# Reading the interface between a helical minibinder and a thioesterase domain

The starting design is a 94-residue minibinder that lays two helices against a thioesterase domain-containing protein from Actinomycetota. Every structure and every effect on binding described here is a computed estimate, not a measurement.

Target sequence: MTDRAPLVSAAELNAKLRELFGGDMLGLTSDMVSEMEYGMVLTTMDVSPKQLRPGKIISGPTVFAACDAALFYACLSVYGLDMMMLTSDMQIRFLRPAMGTRLHARGRILSVGSKLITGQVVAFTDDESKPVAVAQGSCVPPKKNTDA

Starting binder: GDSSDERREEYKELLEMFRERMKEIREKMEESRKELREFRESGGPMDEEEYEELKDAYNSDRLHLAFLQQMFDKFQEKIEDLDDDDDDDRRRRR

Modelled complex:
């Protein structure tokens, strides 16, 4: 059994994120990708107090952002580094209140098509076996540059 | 061209893509809202399971739109920061 190398490493992606985001953009930090394999990423988001609802519950928009990033980075692992790849859709289901200030998300690619890359994300705070949300979605690779 | 010009262009490209995506999501949400209303008023044409699925998709679209709006605003701020830095550099080098 041989795992292919991802088409972008965590180090390469984190460097690009540092160029674009600087230190932090809505919890999306330049060091949030800790694992990257072909078709899989693990991310960690440090949640700021502004992103918490009463009761120290991580807000739905914040959980969505973490899932969207994980899906996007997982798509890059099978496509290559291109920040113009955007999520075409995503559907999220919230399973448990997201408590705390650290939110992890594991994105995994299910299908690589010529026009659509499809994956799923499991979001969790302290125990991956008790996810706070699951999401499914797709990314559309950018069109090739034809106006050069 | 220095690196700030390349970064500014990269931010502008991202802003344009976010703008177009937000427009698409808003249009989709408007269509979903009409279908949800029709079901509540007349019970069709979709069935109850399809109605619940559309509600979940609508909520996901709402969250997606909110996220894109926040990202858009942040990249707009990044462009403004680059403009401010350019002005400060000119003042210091005179």
């Amino acid at each position: 059994m041989t795992d292919r190398a991802p088409l972008v490493s965590a180090a390469e992606l984190n460097a690009k994120l540092r160029e674009l985001f600087g230190g932090d953009m809505l919890g999306l930090t330049s060091d949030m990708v800790s694992e990257m394999e072909y078709g899989m990423v693990l991310t960690t988001m440090d949640v700021s107090p502004k992103q918490l609802r009463p009761g120290k519950i991580i807000s739905g928009p914040t959980v969505f952002a973490a899932c969207d990033a994980a899906l996007f980075y997982a798509c890059l692992s099978v496509y290559g580094l291109d920040m113009m790849m955007l999520t075409s859709d995503m559907q999220i289901r919230f399973l448990r209140p997201a408590m705390g200030t650290r939110l992890h998300a594991r994105g995994r690619i299910l299908s690589v098509g010529s026009k659509l890359i499809t994956g799923q994300v499991v979001a969790f705070t302290d125990d991956e076996s008790k996810p706070v949300a699951v999401a499914q979605g797709s990314c559309v690779p950018p069109k090739k540059n034809t106006d050069a | 061209g220095d690196s700030s010009d390349e970064r500014r262009e990269e931010y502008k490209e991202l802003l344009e893509m976010f703008r177009e995506r937000m427009k698409e999501i808003r249009e989709k949400m408007e269509e979903s809202r009409k279908e949800l209303r029709e079901f509540r008023e007349s019970g069709g044409p979709m069935d109850e399971e399809e109605y619940e699925e559309l509600k979940d998709a609508y909520n996901s679209d709402r969250l997606h739109l909110a996220f894109l709006q926040q990202m858009f605003d942040k990249f707009q701020e990044k462009i403004e920061d680059l403009d401010d830095d350019d002005d400060d550099d000119r003042r210091r080098r005179r």

On the binder's first helix, Arg7 and Glu10 form salt bridges with the target's Glu19 and Lys16, while Tyr11 and Leu14 rest on target Leu20. Binder Met17 covers target Met84 and Leu86, and binder Arg21 hydrogen-bonds to the backbone of a target strand at Thr87 and Ser88.

The second helix meets that strand further along, through binder Asp56 and Ser60. It then sets Leu63, His64, Phe67, Met71 and Phe75 on a largely hydrophobic surface that includes the target's Phe64, Phe21, Met25, Leu26 and Leu28.

Each round is compared with the parent, the best design up to that point.

## His64→Tyr/Gln70→Leu/Lys74→Phe

What comes of three more hydrophobic side chains on the second helix? The modelled interaction gets weaker. Binder Tyr64 keeps the histidine's contacts and adds a hydrogen bond to the backbone of target Thr87, and Leu70 still lies on target Leu26. However, Phe74 leaves the target's Met25 and Leu26 for Phe21, and binder Lys78 loses both its packing and its backbone hydrogen bond there. That rearrangement may outweigh the new bond.

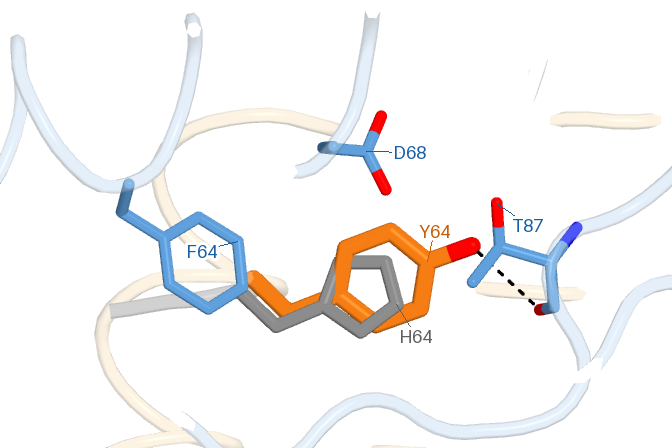
His64→Tyr beside target Phe64, Asp68 and Thr87, with the old side chain in gray, the new one in orange and target residues in blue. In every panel, a dashed line is a polar contact in that particular model; some don't hold up in repeat predictions, and the text doesn't count them.

## Arg7→Gln/Glu13→Ser/His64→Lys

How does the binder respond to changing charges at three sites? The predicted effect is strongly negative, and no reliable pose emerges. Gln7 cannot reproduce the arginine's salt bridge with target Glu19, and Lys64 puts a flexible, charged chain where a ring lay against target Phe64. Either could matter more than losing Glu13, which only grazes target Met84.

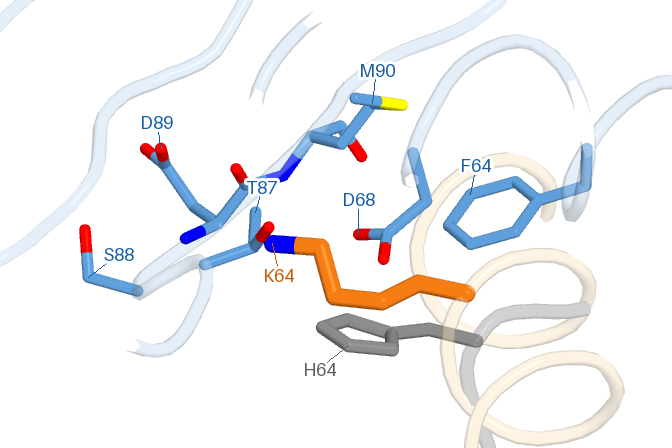
His64→Lys, overlaid on the parent's pose, near target Phe64, Asp68, Thr87 and Met90.

## Glu13→Asp/Gln70→Ile

What about a shorter acid and a branched hydrocarbon? This variant is inferior by the score. Binder Asp13 sits more fully against target Met84 than the glutamate does, and Ile70 keeps the contact with target Leu26. The contacts do not explain the decline, though both new residues generally favor helices less than the old ones.

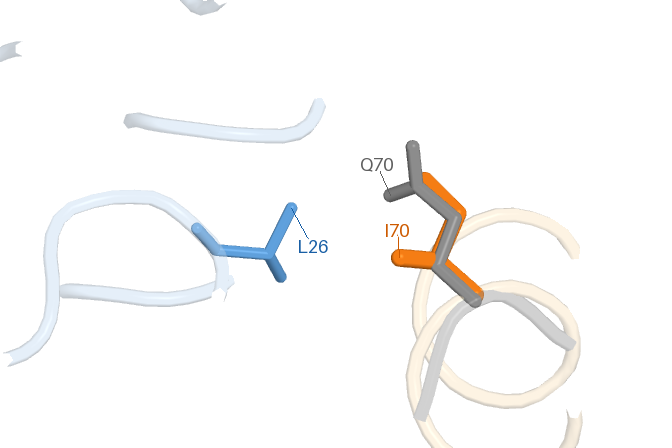
Gln70→Ile next to target Leu26.

## Glu10→Gly/Tyr11→Phe/His64→Ser

Does trimming three side chains change the picture? The modelled interaction gets much weaker, leaving the binder's placement uncertain. Gly10 has no side chain to pair with target Lys16, Phe11 lacks the hydroxyl suited to bonding with the backbone of target Leu20, and Ser64 offers little to cover target Phe64. These losses may well add up.

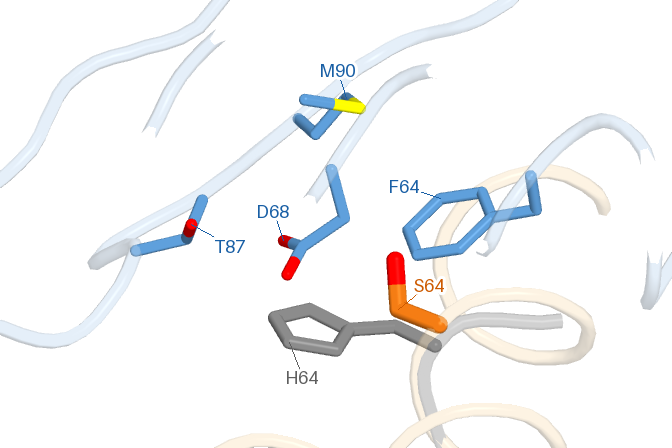
His64→Ser, superimposed on the parent's pose, with target Phe64, Asp68, Thr87 and Met90.

## Tyr11→Lys/Asp56→Met

What happens with a long, flexible side chain on each helix? The design is far inferior by the score and has no dependable pose. In the parent, Tyr11 both packs against target Leu20 and bonds to its backbone, a double role that lysine probably fills poorly. Met56 also gives up the charge that pairs with target Arg93. The two effects cannot be separated here.

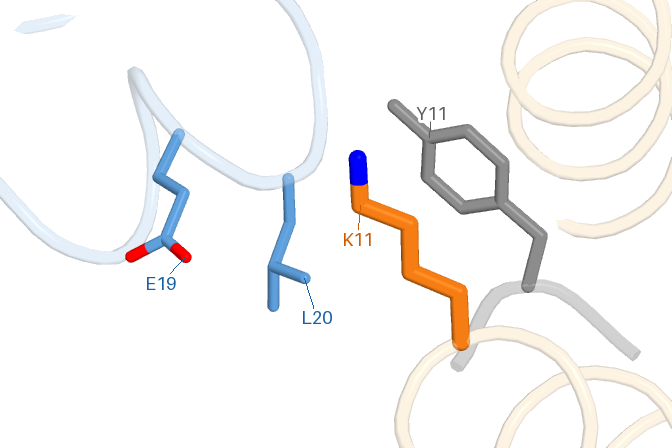
Tyr11→Lys alongside target Glu19 and Leu20.

## Glu16→Gln/Asp56→Asn

How does turning two acids into amides play out? The modelled interaction gets stronger, and this design becomes the parent. Binder position 16 has no consistent target contact in either form. Asn56 rests against target Arg93 without the aspartate's salt bridge, but binder Glu53 now supplies one. The arginine thus keeps an acidic partner while the binder sheds two negative charges, which may suit a target that is itself acidic overall. Neither replacement is tested alone.

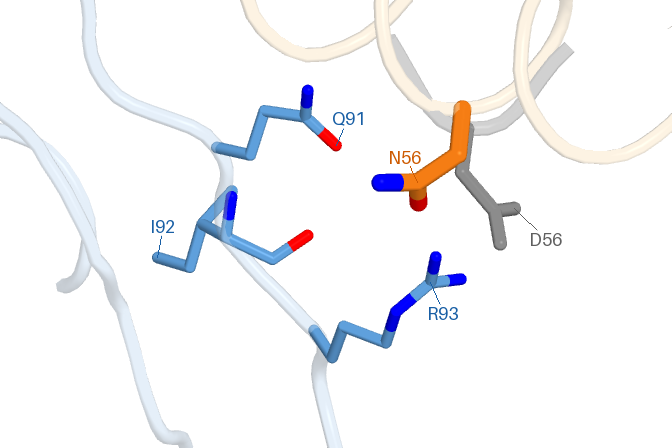
Asp56→Asn by target Gln91, Ile92 and Arg93.

## Glu10→Asp/Ser60→Leu/Phe75→Met

With the two amides carried forward, what do these three changes of size and shape do? The predicted effect is sharply negative, with no settled pose. The parent's small Ser60 lies against target Gln91 and hydrogen-bonds to the backbone of Ile92. Leucine's side chain cannot make that bond and may crowd the strand. Asp10 also has less reach toward target Lys16, and Met75 removes a ring from target Phe21 and Met25.

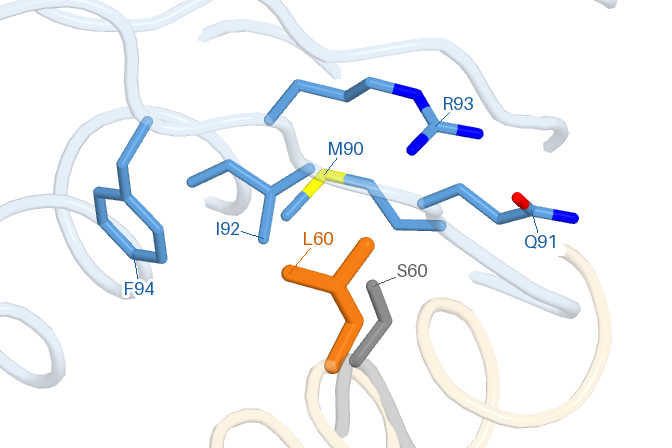
Ser60→Leu, placed on the parent's pose, along the target strand from Met90 to Phe94.

## Glu10→Ile/Arg21→Lys/Lys78→Arg

What follows from one hydrophobic replacement and two swaps between basic residues? The variant is inferior by the score. Ile10 still touches target Leu20 but loses the salt bridge to Lys16. Binder Lys21 adds packing on target Leu86 and shifts its backbone bond from Thr87 to Ser88, while Arg78 gains a bond to the Leu20 backbone and loses Met25.

Elsewhere, binder Arg7 loses its salt bridge to target Glu19, Tyr11 comes off Leu20, and Leu14 comes off Met83. A loosened first helix is a plausible cause of the decline.

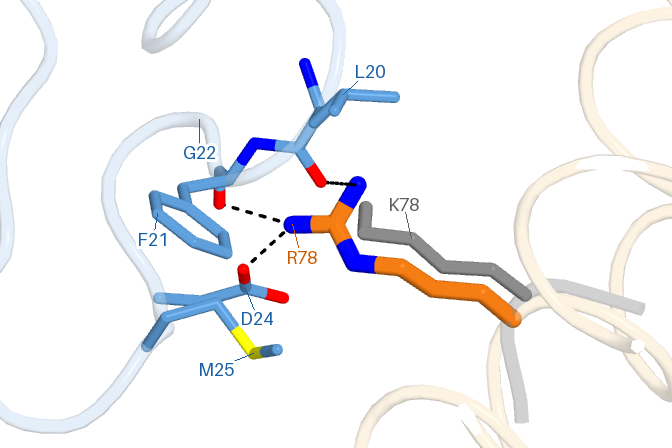
Lys78→Arg near target Leu20, Phe21, Gly22 and Met25.

## Glu10→Asp/Glu13→Phe

What if the first helix carries a shorter acid and an extra ring? The modelled interaction weakens greatly, and the binder cannot be placed reliably. In this parent, Glu13 lies against target Met84. Phenylalanine looks like a reasonable partner for methionine, but it may be too bulky here, and Asp10 may fall short of target Lys16.

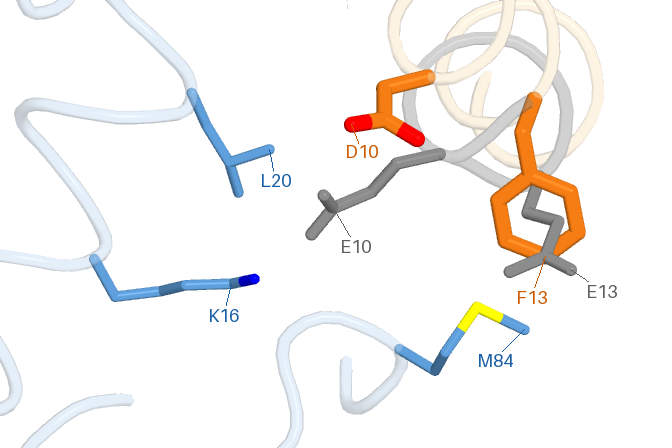
Glu10→Asp/Glu13→Phe with target Lys16, Leu20 and Met84.

## Tyr11→His/Arg21→Tyr

How do a smaller ring at one site and a new ring at another fare? The result is far inferior by the score, without a trustworthy pose. His11 may not match the tyrosine's reach to the backbone of target Leu20. Tyr21 is long and rigid, and may fit badly where arginine touches target Ser88 and bonds to the Thr87 backbone.

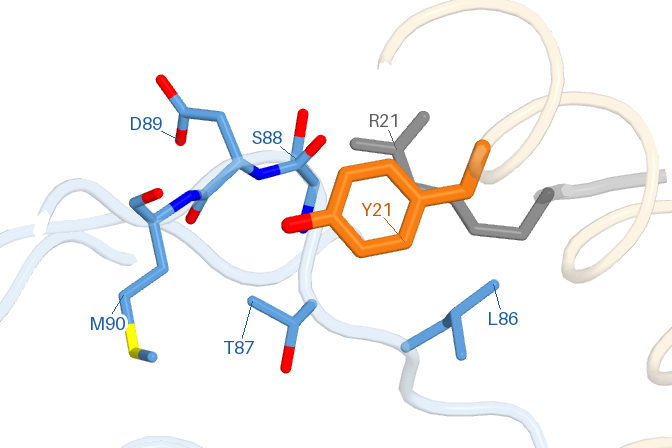
Arg21→Tyr beside the target strand from Leu86 to Met90.

## Ser60→Thr/Gln70→Leu

Do two modest changes on the second helix make a difference? The predicted effect is heavily negative, and the pose becomes uncertain. Threonine keeps a hydroxyl, but its extra methyl may not fit where serine approaches target Gln91 and Ile92. Leu70 still allows a defined pose in the first round, so suspicion falls mainly on position 60, where leucine also accompanies a steep drop.

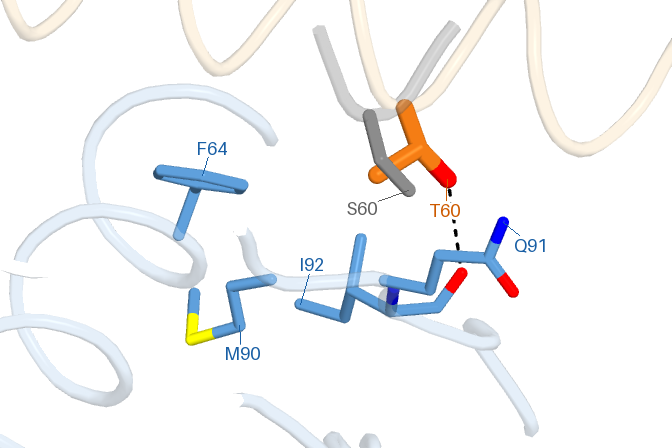
Ser60→Thr among target Phe64, Met90, Gln91 and Ile92.

## Leu63→Arg/Met71→Lys

What is the effect of two added positive charges? The modelled interaction gets far weaker, and no convincing pose remains. The parent's Leu63 nestles against target Pro61, Phe64 and Phe94, while its Met71 contacts target Phe21, Met25, Leu26 and Leu28. Both sites are nonpolar, so a charge would probably lose water there without finding a partner.

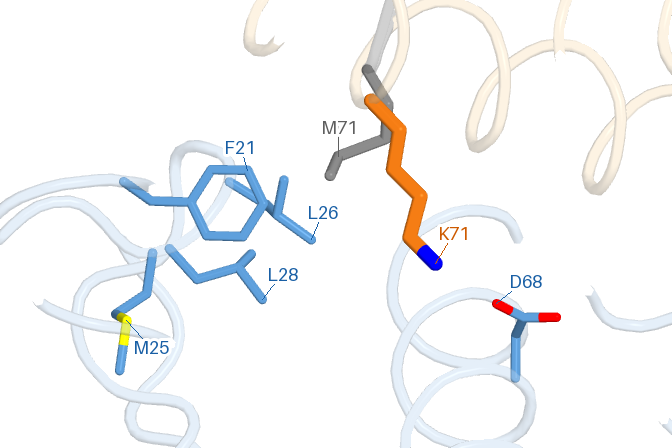
Met71→Lys facing target Phe21, Met25, Leu26, Leu28 and Asp68.

## Gln70→Phe/Phe75→Trp

What do larger aromatic side chains bring? The design scores far below the parent and has no well-defined pose. Binder Gln70 touches only target Leu26, and Phe75 already covers target Phe21 and Met25. The new rings suit those neighbors chemically, so their shape or bulk is the likelier problem.

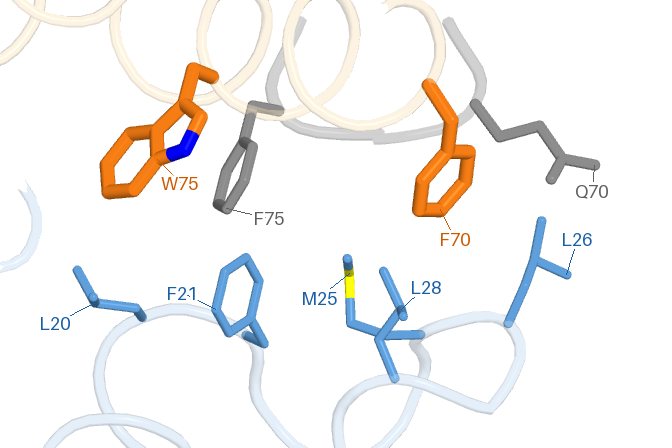
Gln70→Phe/Phe75→Trp with target Leu20, Phe21, Met25, Leu26 and Leu28.

## Asn56→Asp/Ala57→Glu/Met71→Glu

How does the second helix behave with three more acids? The predicted effect is severely negative, with the binder's position left unresolved. Asp56 simply restores the starting residue beside target Arg93, and Glu57 replaces an alanine that only brushes target Gln91. Glu71 is the chief suspect because, like lysine before it, it brings a charge to the target's hydrophobic patch around Phe21 and Leu26.

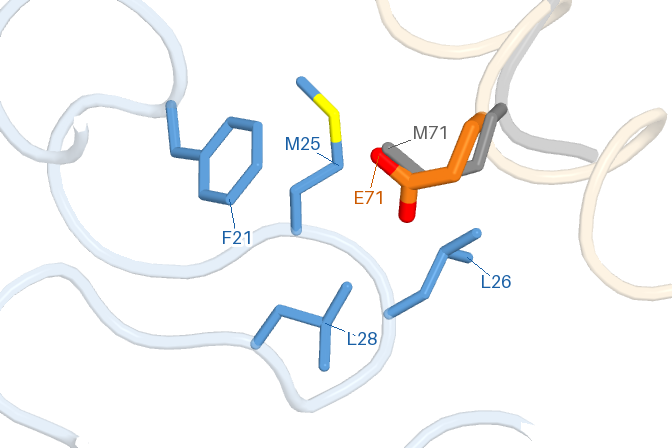
Met71→Glu, mapped onto the parent's pose, near target Phe21, Met25, Leu26 and Leu28.

## Arg21→Gln/Lys78→Tyr

What happens when two basic residues become neutral? The modelled interaction is much weaker, and no pose is predicted with confidence. Gln21 can donate hydrogen bonds but may not reproduce the arginine's fit at target Thr87 and Ser88. Tyr78 puts a stiff ring where a flexible lysine lies across target Phe21 and Met25. Either replacement could be responsible.

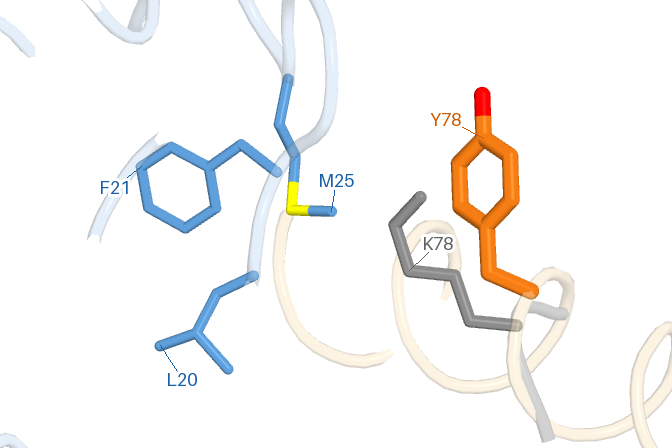
Lys78→Tyr, overlaid on the parent's pose, beside target Leu20, Phe21 and Met25.

## Leu14→Met/Arg21→His/Ala57→Gln

What does this combination of methionine, histidine and glutamine do? It is superior by the score, and all three replacements are kept. Binder His21 packs against target Leu86 and Ser88 and hydrogen-bonds to the backbone of both Thr87 and Ser88. Gln57, where alanine hardly reached the target, bonds to Gln91 and the Met90 backbone. Binder Asn56 gains a bond to the backbone of target Ile92.

Met14 makes less contact than leucine, leaving target Leu20 and only skimming Met83 and Met84. The added bonds along the strand probably account for the gain, though no replacement is isolated.

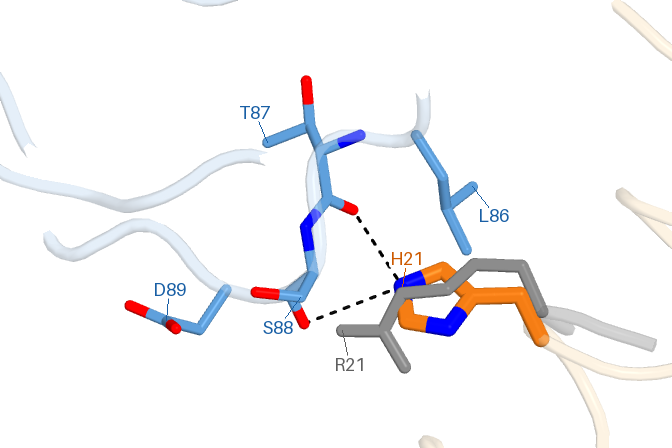
Arg21→His against target Leu86, Thr87, Ser88 and Asp89.

## The resulting design

The best design overall carries Leu14→Met/Glu16→Gln/Arg21→His/Asp56→Asn/Ala57→Gln. It is far superior to the start by the score, and its interface is predicted with confidence.

Final binder: GDSSDERREEYKEMLQMFREHMKEIREKMEESRKELREFRESGGPMDEEEYEELKNQYNSDRLHLAFLQQMFDKFQEKIEDLDDDDDDDRRRRR

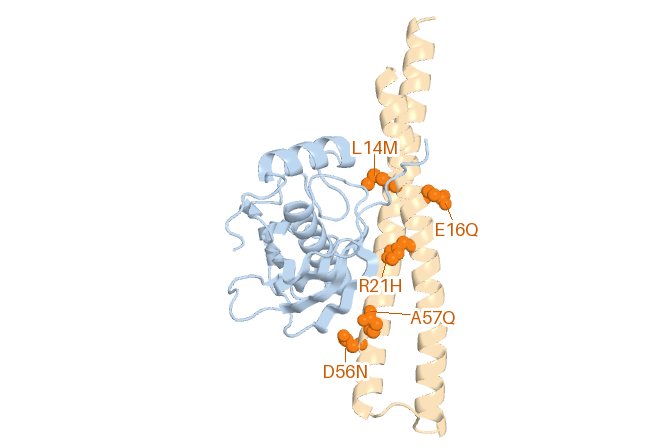
The whole final complex, with the target in pale blue, the binder in pale orange and side chains that differ from the start as orange spheres.

## What this target wants from a binder

The predictions favor hydrogen-bonding side chains along the target strand from Thr87 to Arg93: histidine at binder position 21, amides at 56 and 57, and a small serine at 60. Binder Glu53 provides the acidic partner for target Arg93.

On the target's hydrophobic surface, they favor keeping binder Leu63, His64 and Phe67 around target Phe64, and binder Met71 and Phe75 against target Phe21 and Met25, with Gln70, Lys74 and Lys78 alongside. On the binder's first helix, Arg7 and Glu10 supply complementary charges, Tyr11 holds target Leu20, and Met17 covers target Met84 and Leu86.

The predictions disfavor charges at binder positions 63 and 71, larger residues at 60, replacements of Glu10, Tyr11 or His64, and added hydrophobic bulk at 70, 74 and 75. Because every round changes several residues, these cautions describe patterns across combinations and remain inferences for any one position.